# Fitting a Nanobody to a Mixed Helix-and-Strand Surface on an EthD Domain-Containing Protein

The target is an EthD domain-containing protein from *Rhodococcus jostii*, and the binder is a nanobody. The site poses a mixed chemical problem. Small and greasy side chains from helices and strands lie beside polar groups and exposed loop backbone, so a binder must bury nonpolar surface without leaving hydrogen-bonding groups unsatisfied. Every structure and every binding outcome described here is calculated, not measured in a laboratory.

Target sequence: MYTLMVLYGQPTNPHAFRTYYQDTHLPLARKLPGVRAIRYTVDVAAAEGAAPYGAIFEADFDSAEAMSAALTSPEGAAAQADVPNFATGEVWILHFEPTAT

Starting nanobody sequence: DVQLVESGGGLVQAGGSLRVSCAASGRTFTVNAMGWFRQAPGKEREFVAAINLLVDSTYYADSVKGRFTISRDSAKNTVYLQMNSLKPEDTAVYYCAAAYGLREDKVGLADEYDYWGQGTQVTVSS

Predicted complex (target, then binder):
Amino acid sequence: MYTLMVLYGQPTNPHAFRTYYQDTHLPLARKLPGVRAIRYTVDVAAAEGAAPYGAIFEADFDSAEAMSAALTSPEGAAAQADVPNFATGEVWILHFEPTAT
Amino acid sequence: DVQLVESGGGLVQAGGSLRVSCAASGRTFTVNAMGWFRQAPGKEREFVAAINLLVDSTYYADSVKGRFTISRDSAKNTVYLQMNSLKPEDTAVYYCAAAYGLREDKVGLADEYDYWGQGTQVTVSS
């Protein structure tokens, strides 16, 4: 199993971000080929103070190769090109092989 | 709101080497691919090389494969093109390009890139 994670910095307009993300962006992200599971939240809490992120997205794939194929697909390119339409903070795109315990 | 600035061009003899650089600034965290195109006088702009910044996959035009290498330095938001075994036919203005996202099957198409630099001249003398 291989996981793609996207961290979105706090948006300048949280309501506009949540509306666009849920109504427009997430449908594009669901079209990624080879996705086994998707998890997301637009409500992030920190142990102290304000959370540095306004949203978190995760997608699971069978392998790093499956994730790479998804990101370079037409659907992957479209999802990436949509990010500037709603993300006003920084965006971190991370990927890793989770360790199960 | 991404700016690209190329540097490192110049005059070099055939068989020589040169490295050109592209520094990206602005909202660079939305850029997931970068590449190089070139244009010789009287010719169409042609693809040279690209790198997918998320997974570090690289792509080359057949005419440069084995001679040119694209690489990155994420600490400086800089992409490099190392050009070895240069030929007079490599003489061109080299343009840096960047894309939000890039389909693997369209990496060679200029229309798929969202941002462009001003270019740097590479001249290969015989």

Residues are numbered sequentially along each chain, not by an antibody scheme. On the target, helices supply L71, T72, P74, Q80, A81 and P84, strands supply V91, I93 and H95, and a loop supplies A87, G89 and E90. The nanobody meets them with three loops, CDR1, CDR2 and CDR3. The starting design is the first running best.

## Trial 1: Y100F/R103Q

Both edits fall in CDR3, and together they are predicted to be tolerated, with no real change in binding. The running best stays as it is. Y100 rests against target A81 and P84, and F100 does the same. R103 touches target P74, as does Q103. Phenylalanine keeps the aromatic ring and drops only the hydroxyl, which probably explains why so little changes.

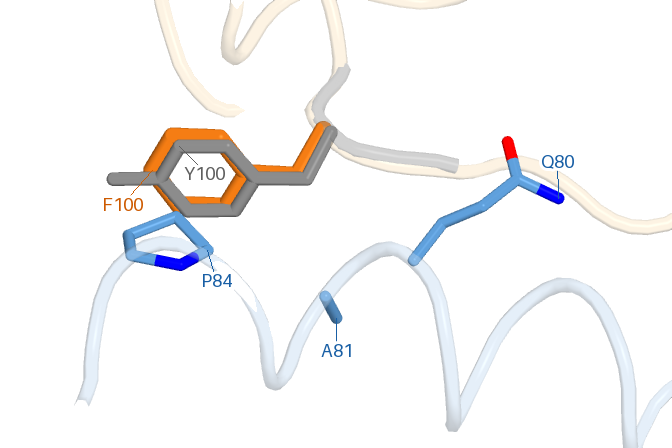
Y100F beside target residues Q80, A81 and P84, with the old side chain in gray, the new one in orange and the target in blue. Each close-up shows one of several predicted models, with close polar atoms joined by dashes; the description keeps to bonds found in a majority of the models.

## Trial 2: F29A/N32Y

This pair of CDR1 edits is predicted to diminish binding severely, and neither is kept. F29 covers target G89, E90 and V91, whereas A29 only grazes V91. N32 hydrogen-bonds to target Q80; Y32 loses that bond, though it still touches Q80 and adds I93. The likely cost is lost nonpolar contact at 29 and a lost polar partner at 32, but the trial cannot say which matters more.

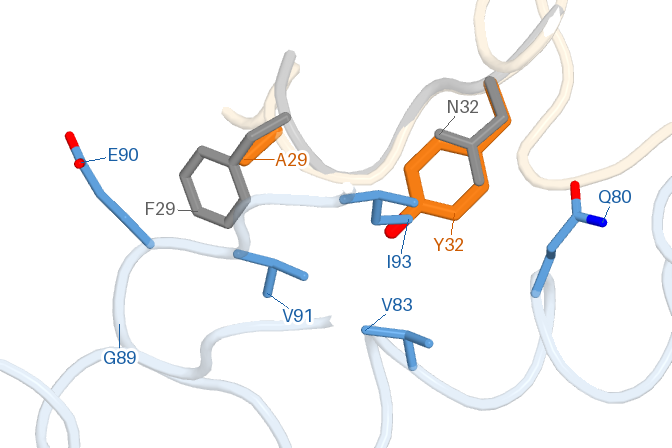
N32Y and F29A near target residues Q80, V83, G89, E90, V91 and I93.

## Trial 3: Y100H

Made alone, this CDR3 edit is predicted to improve binding, and H100 is carried forward. The contacts do not explain the gain: H100 meets target A81 and P84 just as Y100 does, and F29 even loses its touch on G89. Histidine is a smaller, more polar ring than tyrosine, which may suit this spot better, but that is only an inference.

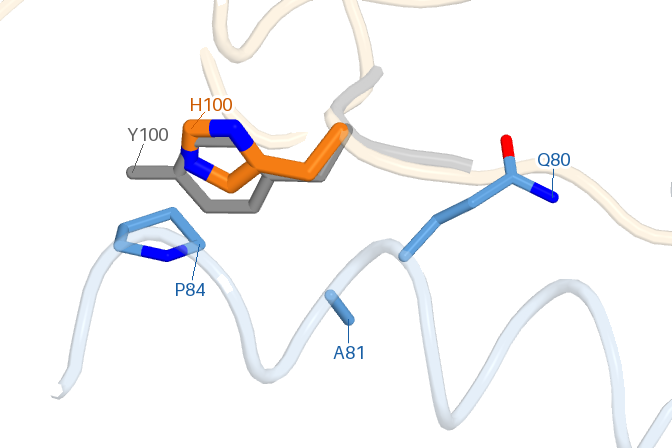
Y100H beside target residues Q80, A81 and P84.

## Trial 4: H100Y/G101S

These neighboring CDR3 edits send the design far below the running best, so H100 and G101 remain. Y100 keeps the contacts with target A81 and P84. S101 even appears to gain, with a hydrogen bond to the backbone of target A77 and closer packing on A77 and Q80, where G101 makes only slight contact. Since H100Y alone would merely restore the starting design, which trails by less, G101S probably adds to the predicted loss. A new hydrogen bond is no guarantee of a better interface.

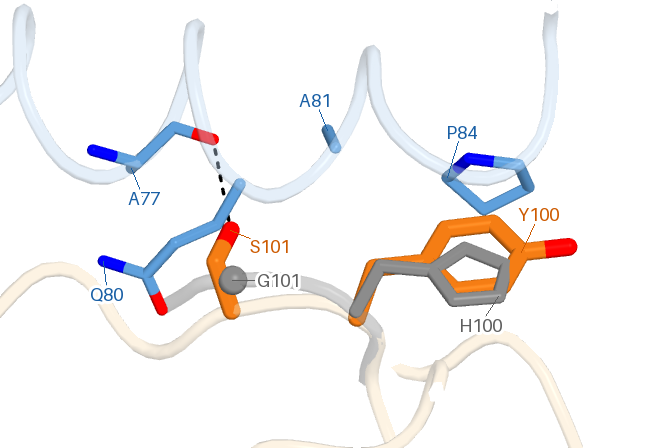
H100Y and G101S near target residues A77, Q80, A81 and P84.

## Trial 5: F29V/R103N

One edit in CDR1 and one in CDR3 are together predicted to be badly damaging, and both are dropped. In the running best, F29 lies on target E90 and V91, and R103 on P74. With V29 and N103 the model finds no bound arrangement it can trust, so no replacement contacts can be read. Both new side chains are smaller and offer less surface, a plausible cause, but the two effects cannot be separated.

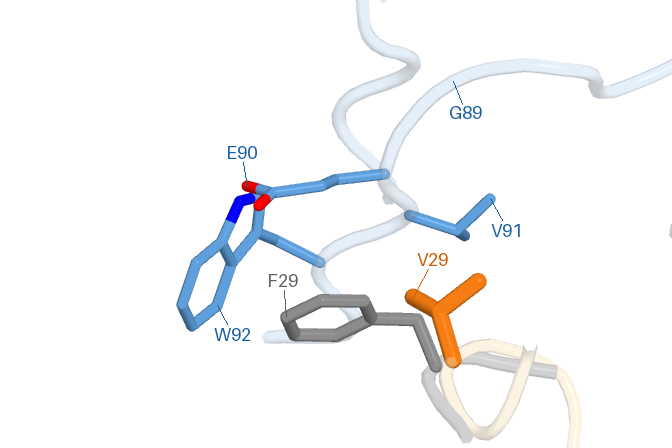
F29V, laid onto the earlier design's pose, near target residues G89, E90, V91 and W92.

## Trial 6: R27N/H100M

With one edit in CDR1 and one in CDR3, predicted affinity falls clearly, though not drastically. The running best is unchanged. R27 hydrogen-bonds to the backbone of target A87; N27, shorter and uncharged, has no stable contact with the target. M100 still covers A81 and P84. The lost hydrogen bond is the visible difference, but the swap of an aromatic ring for a flexible chain at 100 may also contribute.

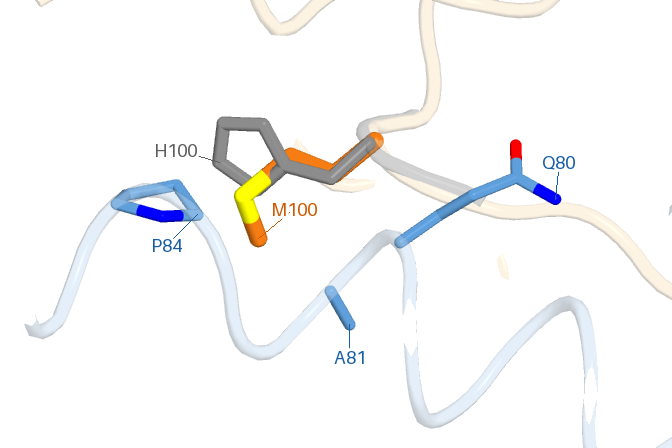
H100M beside target residues Q80, A81 and P84.

## Trial 7: L54D

This single CDR2 edit is predicted to be severely damaging, so L54 stays. The leucine side chain sits against target L71 and I93, while the residue's backbone hydrogen-bonds to H95. With D54, no dependable pose emerges. The simplest inference is that a negative charge is a poor match for the greasy surface formed by L71 and I93.

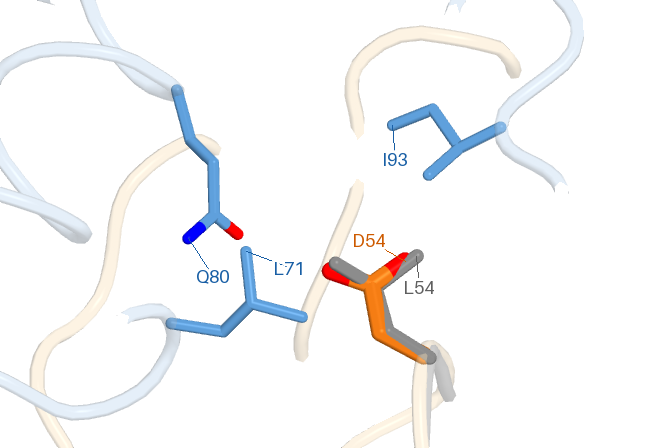
L54D, laid onto the earlier design's pose, near target residues L71, Q80 and I93.

## Trial 8: N32P

Proline at this CDR1 position ranks far lower than the running best, which keeps N32. The asparagine hydrogen-bonds to target Q80. P32 still touches Q80, but its side chain has no polar group with which to form that bond. Because the edit stands alone, the loss belongs to this position: contact with Q80 does not appear to be enough without the hydrogen bond, although proline's rigidity could also disturb the loop.

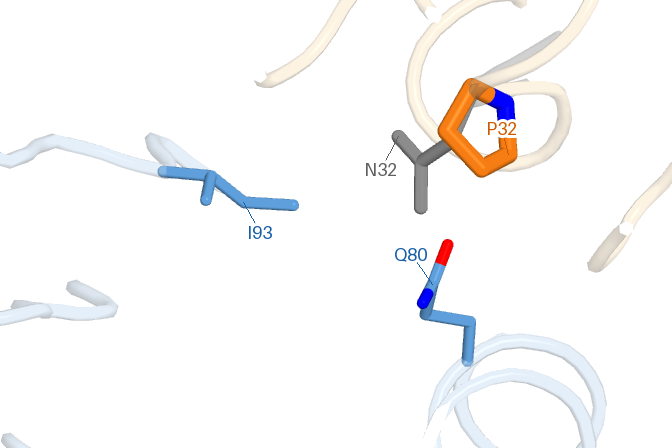
N32P near target residues Q80 and I93.

## Trial 9: G101S/R103Y

Binding is predicted to collapse with these two CDR3 edits, and neither is retained. G101 lies lightly against target A77, Q80 and A81, and R103 packs on P74. With S101 and Y103 the model gives no reliable placement for either. Both edits add bulk relative to what the site already accommodates at 101 or alter the shape at 103, so crowding is possible, but the contacts cannot confirm it or divide the blame.

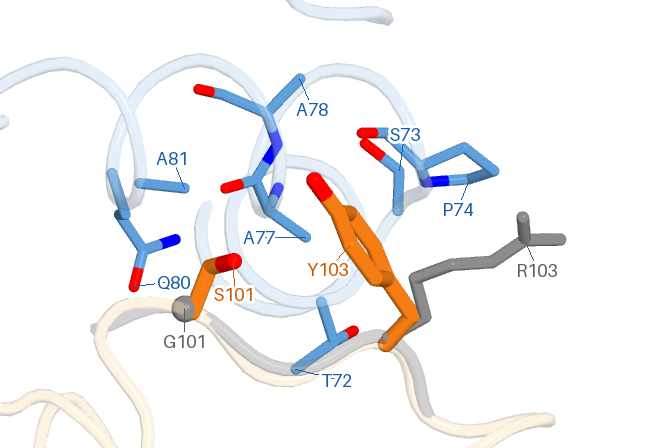
R103Y and G101S, laid onto the earlier design's pose, near target residues T72, S73, P74, A77, A78, Q80 and A81.

## Trial 10: V55L/E104F

An edit in CDR2 joins one in CDR3, and the pair is predicted to impair binding greatly. V55 and E104 are kept. V55 packs on target S68, while E104 and T72 are joined backbone to backbone. Neither contact can be traced in the variant, whose pose is unreliable. Both new side chains are larger, and F104 also replaces a charge with a greasy ring; either change could be at fault.

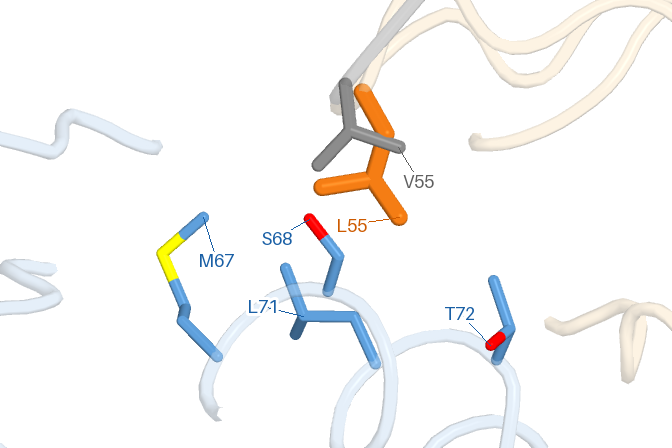
V55L, laid onto the earlier design's pose, near target residues M67, S68, L71 and T72.

## Trial 11: L54V

Even this mild CDR2 edit, made alone, drops the design far below the running best, and L54 is retained. Valine is nonpolar like leucine but shorter. The contacts with target L71 and I93, and the backbone hydrogen bond to H95, can no longer be placed with confidence. Greasiness alone therefore seems insufficient here; the side chain probably also needs leucine's reach.

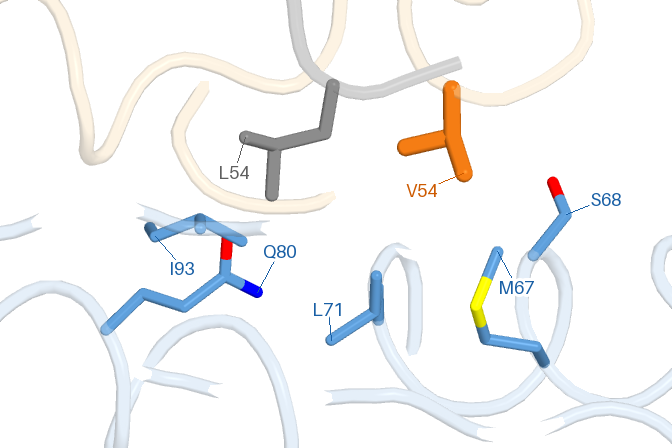
L54V near target residues M67, S68, L71, Q80 and I93.

## Trial 12: F29N/Y59R

One CDR1 edit and one CDR2 edit leave predicted binding about level, so the running best does not change. N29 hydrogen-bonds to target E90 and packs on it, but gives up F29's contact with V91. R59 has no lasting contact, and Y59 had only a slight one with T72. Elsewhere T30 trades P84 for V91, and H100 lets go of A81. The new polar contact at 29 may offset these losses.

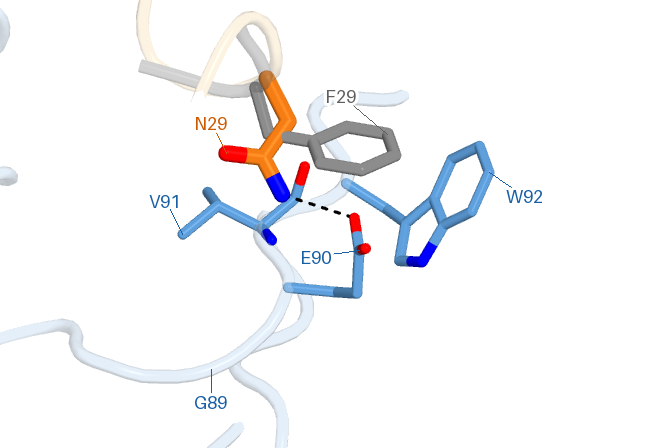
F29N near target residues G89, E90, V91 and W92.

## Trial 13: F29Q/T30I

These adjacent CDR1 edits are predicted to be advantageous, and both are carried forward alongside H100. Q29 keeps F29's contacts with target E90 and V91 and adds a side-chain hydrogen bond to the backbone of V91. I30 still lies on P84, now with a more nonpolar side chain than T30. R27 also gains a hydrogen bond to the backbone of G89. The added hydrogen bonds offer a reasonable explanation, but the two edits are not tested apart.

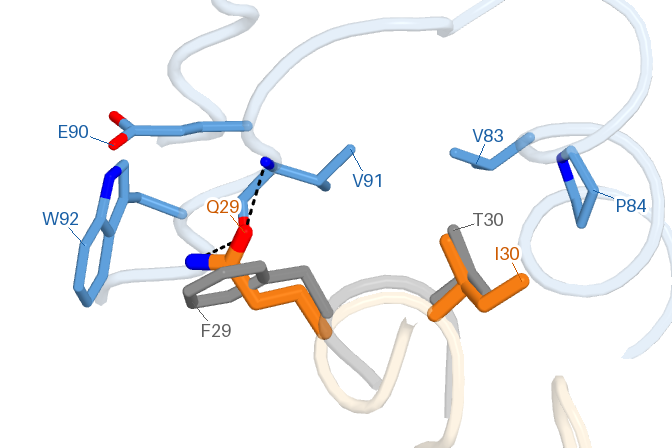
F29Q and T30I near target residues V83, P84, E90, V91 and W92.

## Trial 14: S57K/R103D

With one edit in CDR2 and one in CDR3, the design ranks higher, and K57 and D103 join the running best. S57 has no steady contact, while K57 lightly meets target S68 and T72. D103 holds on to P74 and adds S73, and E104 now packs on T72 as well. This modest growth in contact may underlie the predicted gain, though how much each edit contributes is unknown.

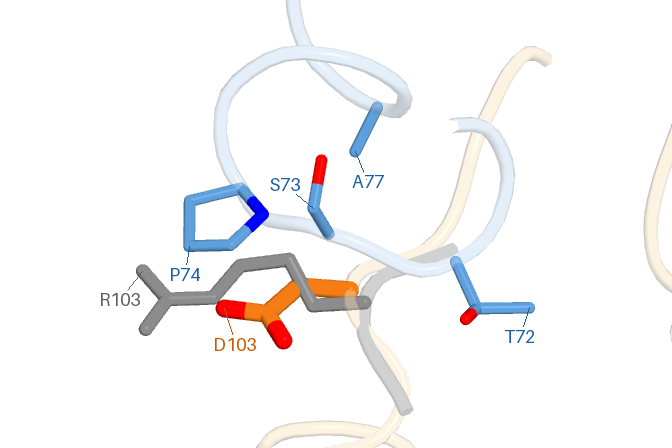
R103D near target residues T72, S73, P74 and A77.

## Trial 15: I30G/K57Y

This CDR1 and CDR2 pair is predicted to diminish binding by a clear margin; I30 and K57 remain. G30 has no side chain to cover target P84, and that contact disappears. Y57 packs on S68 more firmly than K57 does but loses T72. Q29 also stops packing on V91, and H100 on A81. Losing the nonpolar side chain at 30 is a likely contributor, not a proven sole cause.

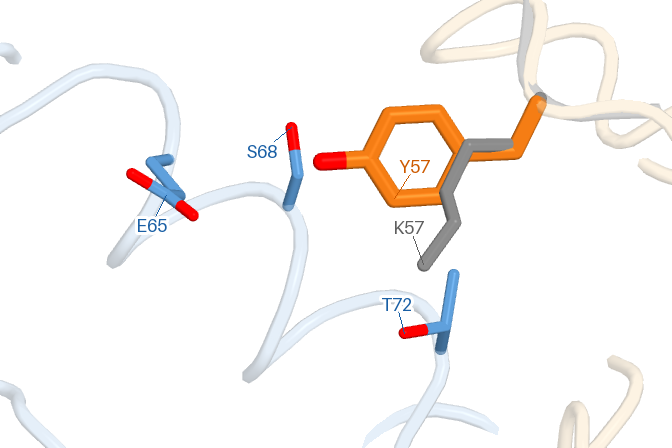
K57Y near target residues E65, S68 and T72.

## Trial 16: L54A

Alanine at this CDR2 position is, by itself, predicted to be highly damaging, and L54 stays in place. As a small nonpolar stub, A54 can fill little of the space that leucine occupies against target L71 and I93. The model yields no pose worth trusting, so the fate of the backbone hydrogen bond to H95 is unclear.

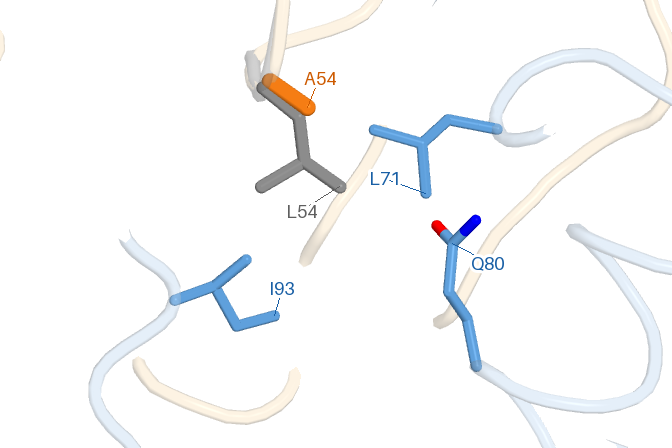
L54A, laid onto the earlier design's pose, near target residues L71, Q80 and I93.

## Trial 17: G101Y/D103H

Predicted affinity falls steeply with these two CDR3 edits, and the running best keeps G101 and D103. Y101 gains firm packing on target A77, Q80 and A81. H103, however, leaves S73 and P74 for A77, while I30 loses P84, H100 loses A81, and E104 loses its backbone hydrogen bond with T72. Bulk at 101 may push neighboring contacts out of place, though the change at 103 could share the blame.

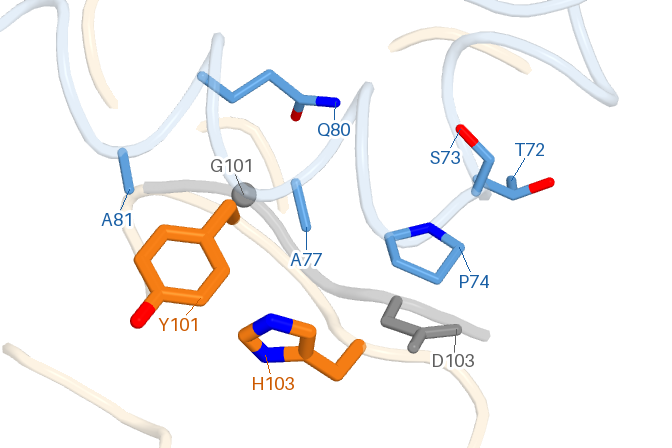
G101Y and D103H near target residues T72, S73, P74, A77, Q80 and A81.

## The best design

The overall best is the design from trial 14, which carries F29Q, T30I, S57K, Y100H and R103D. It ranks far above the starting design, and its modelled interface is confident.

Best design sequence: DVQLVESGGGLVQAGGSLRVSCAASGRTQIVNAMGWFRQAPGKEREFVAAINLLVDKTYYADSVKGRFTISRDSAKNTVYLQMNSLKPEDTAVYYCAAAHGLDEDKVGLADEYDYWGQGTQVTVSS

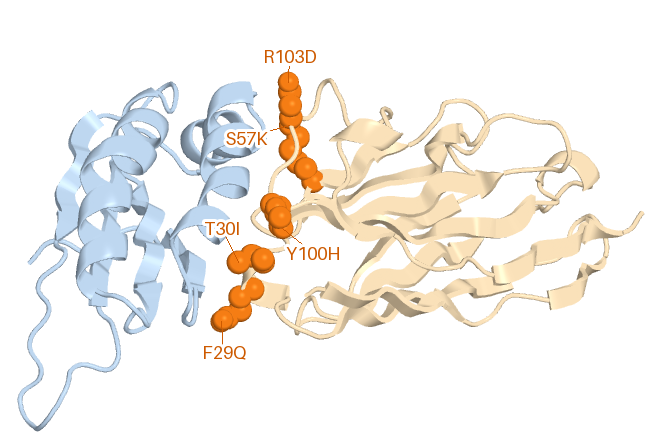
The whole final complex, with the target in pale blue, the binder in pale orange and the side chains that differ from the start as orange spheres.

## What this target wants from a binder

The predictions favor a leucine at binder position 54 above all. Aspartate, valine and alanine each fail there alone, so the surface of target L71 and I93 seems to call for a side chain both nonpolar and long enough. Position 32 favors asparagine, whose hydrogen bond to Q80 is missing from both poor alternatives.

Around the target's loop and strand edge, the predictions favor polar reach combined with contact. R27 serves the backbone of A87 and G89, and glutamine at 29 pairs with the backbone of V91. Isoleucine at 30 suits P84. The evidence for these three comes from paired edits, so it is suggestive.

In CDR3, histidine at 100 is favored over tyrosine by a direct comparison. Glycine at 101 looks best left alone: serine and tyrosine appear only in sharply worse designs, always with a second edit. Aspartate at 103 and lysine at 57 arrive together in a better design, so their separate worth is open. V55 and E104 are best kept for now, since their only test changes both.

What to avoid is charge or shortening at 54, loss of the polar group at 32, and added bulk at 101. New contacts should also be weighed against those they displace, because some of the poorest predictions here come with gained contacts.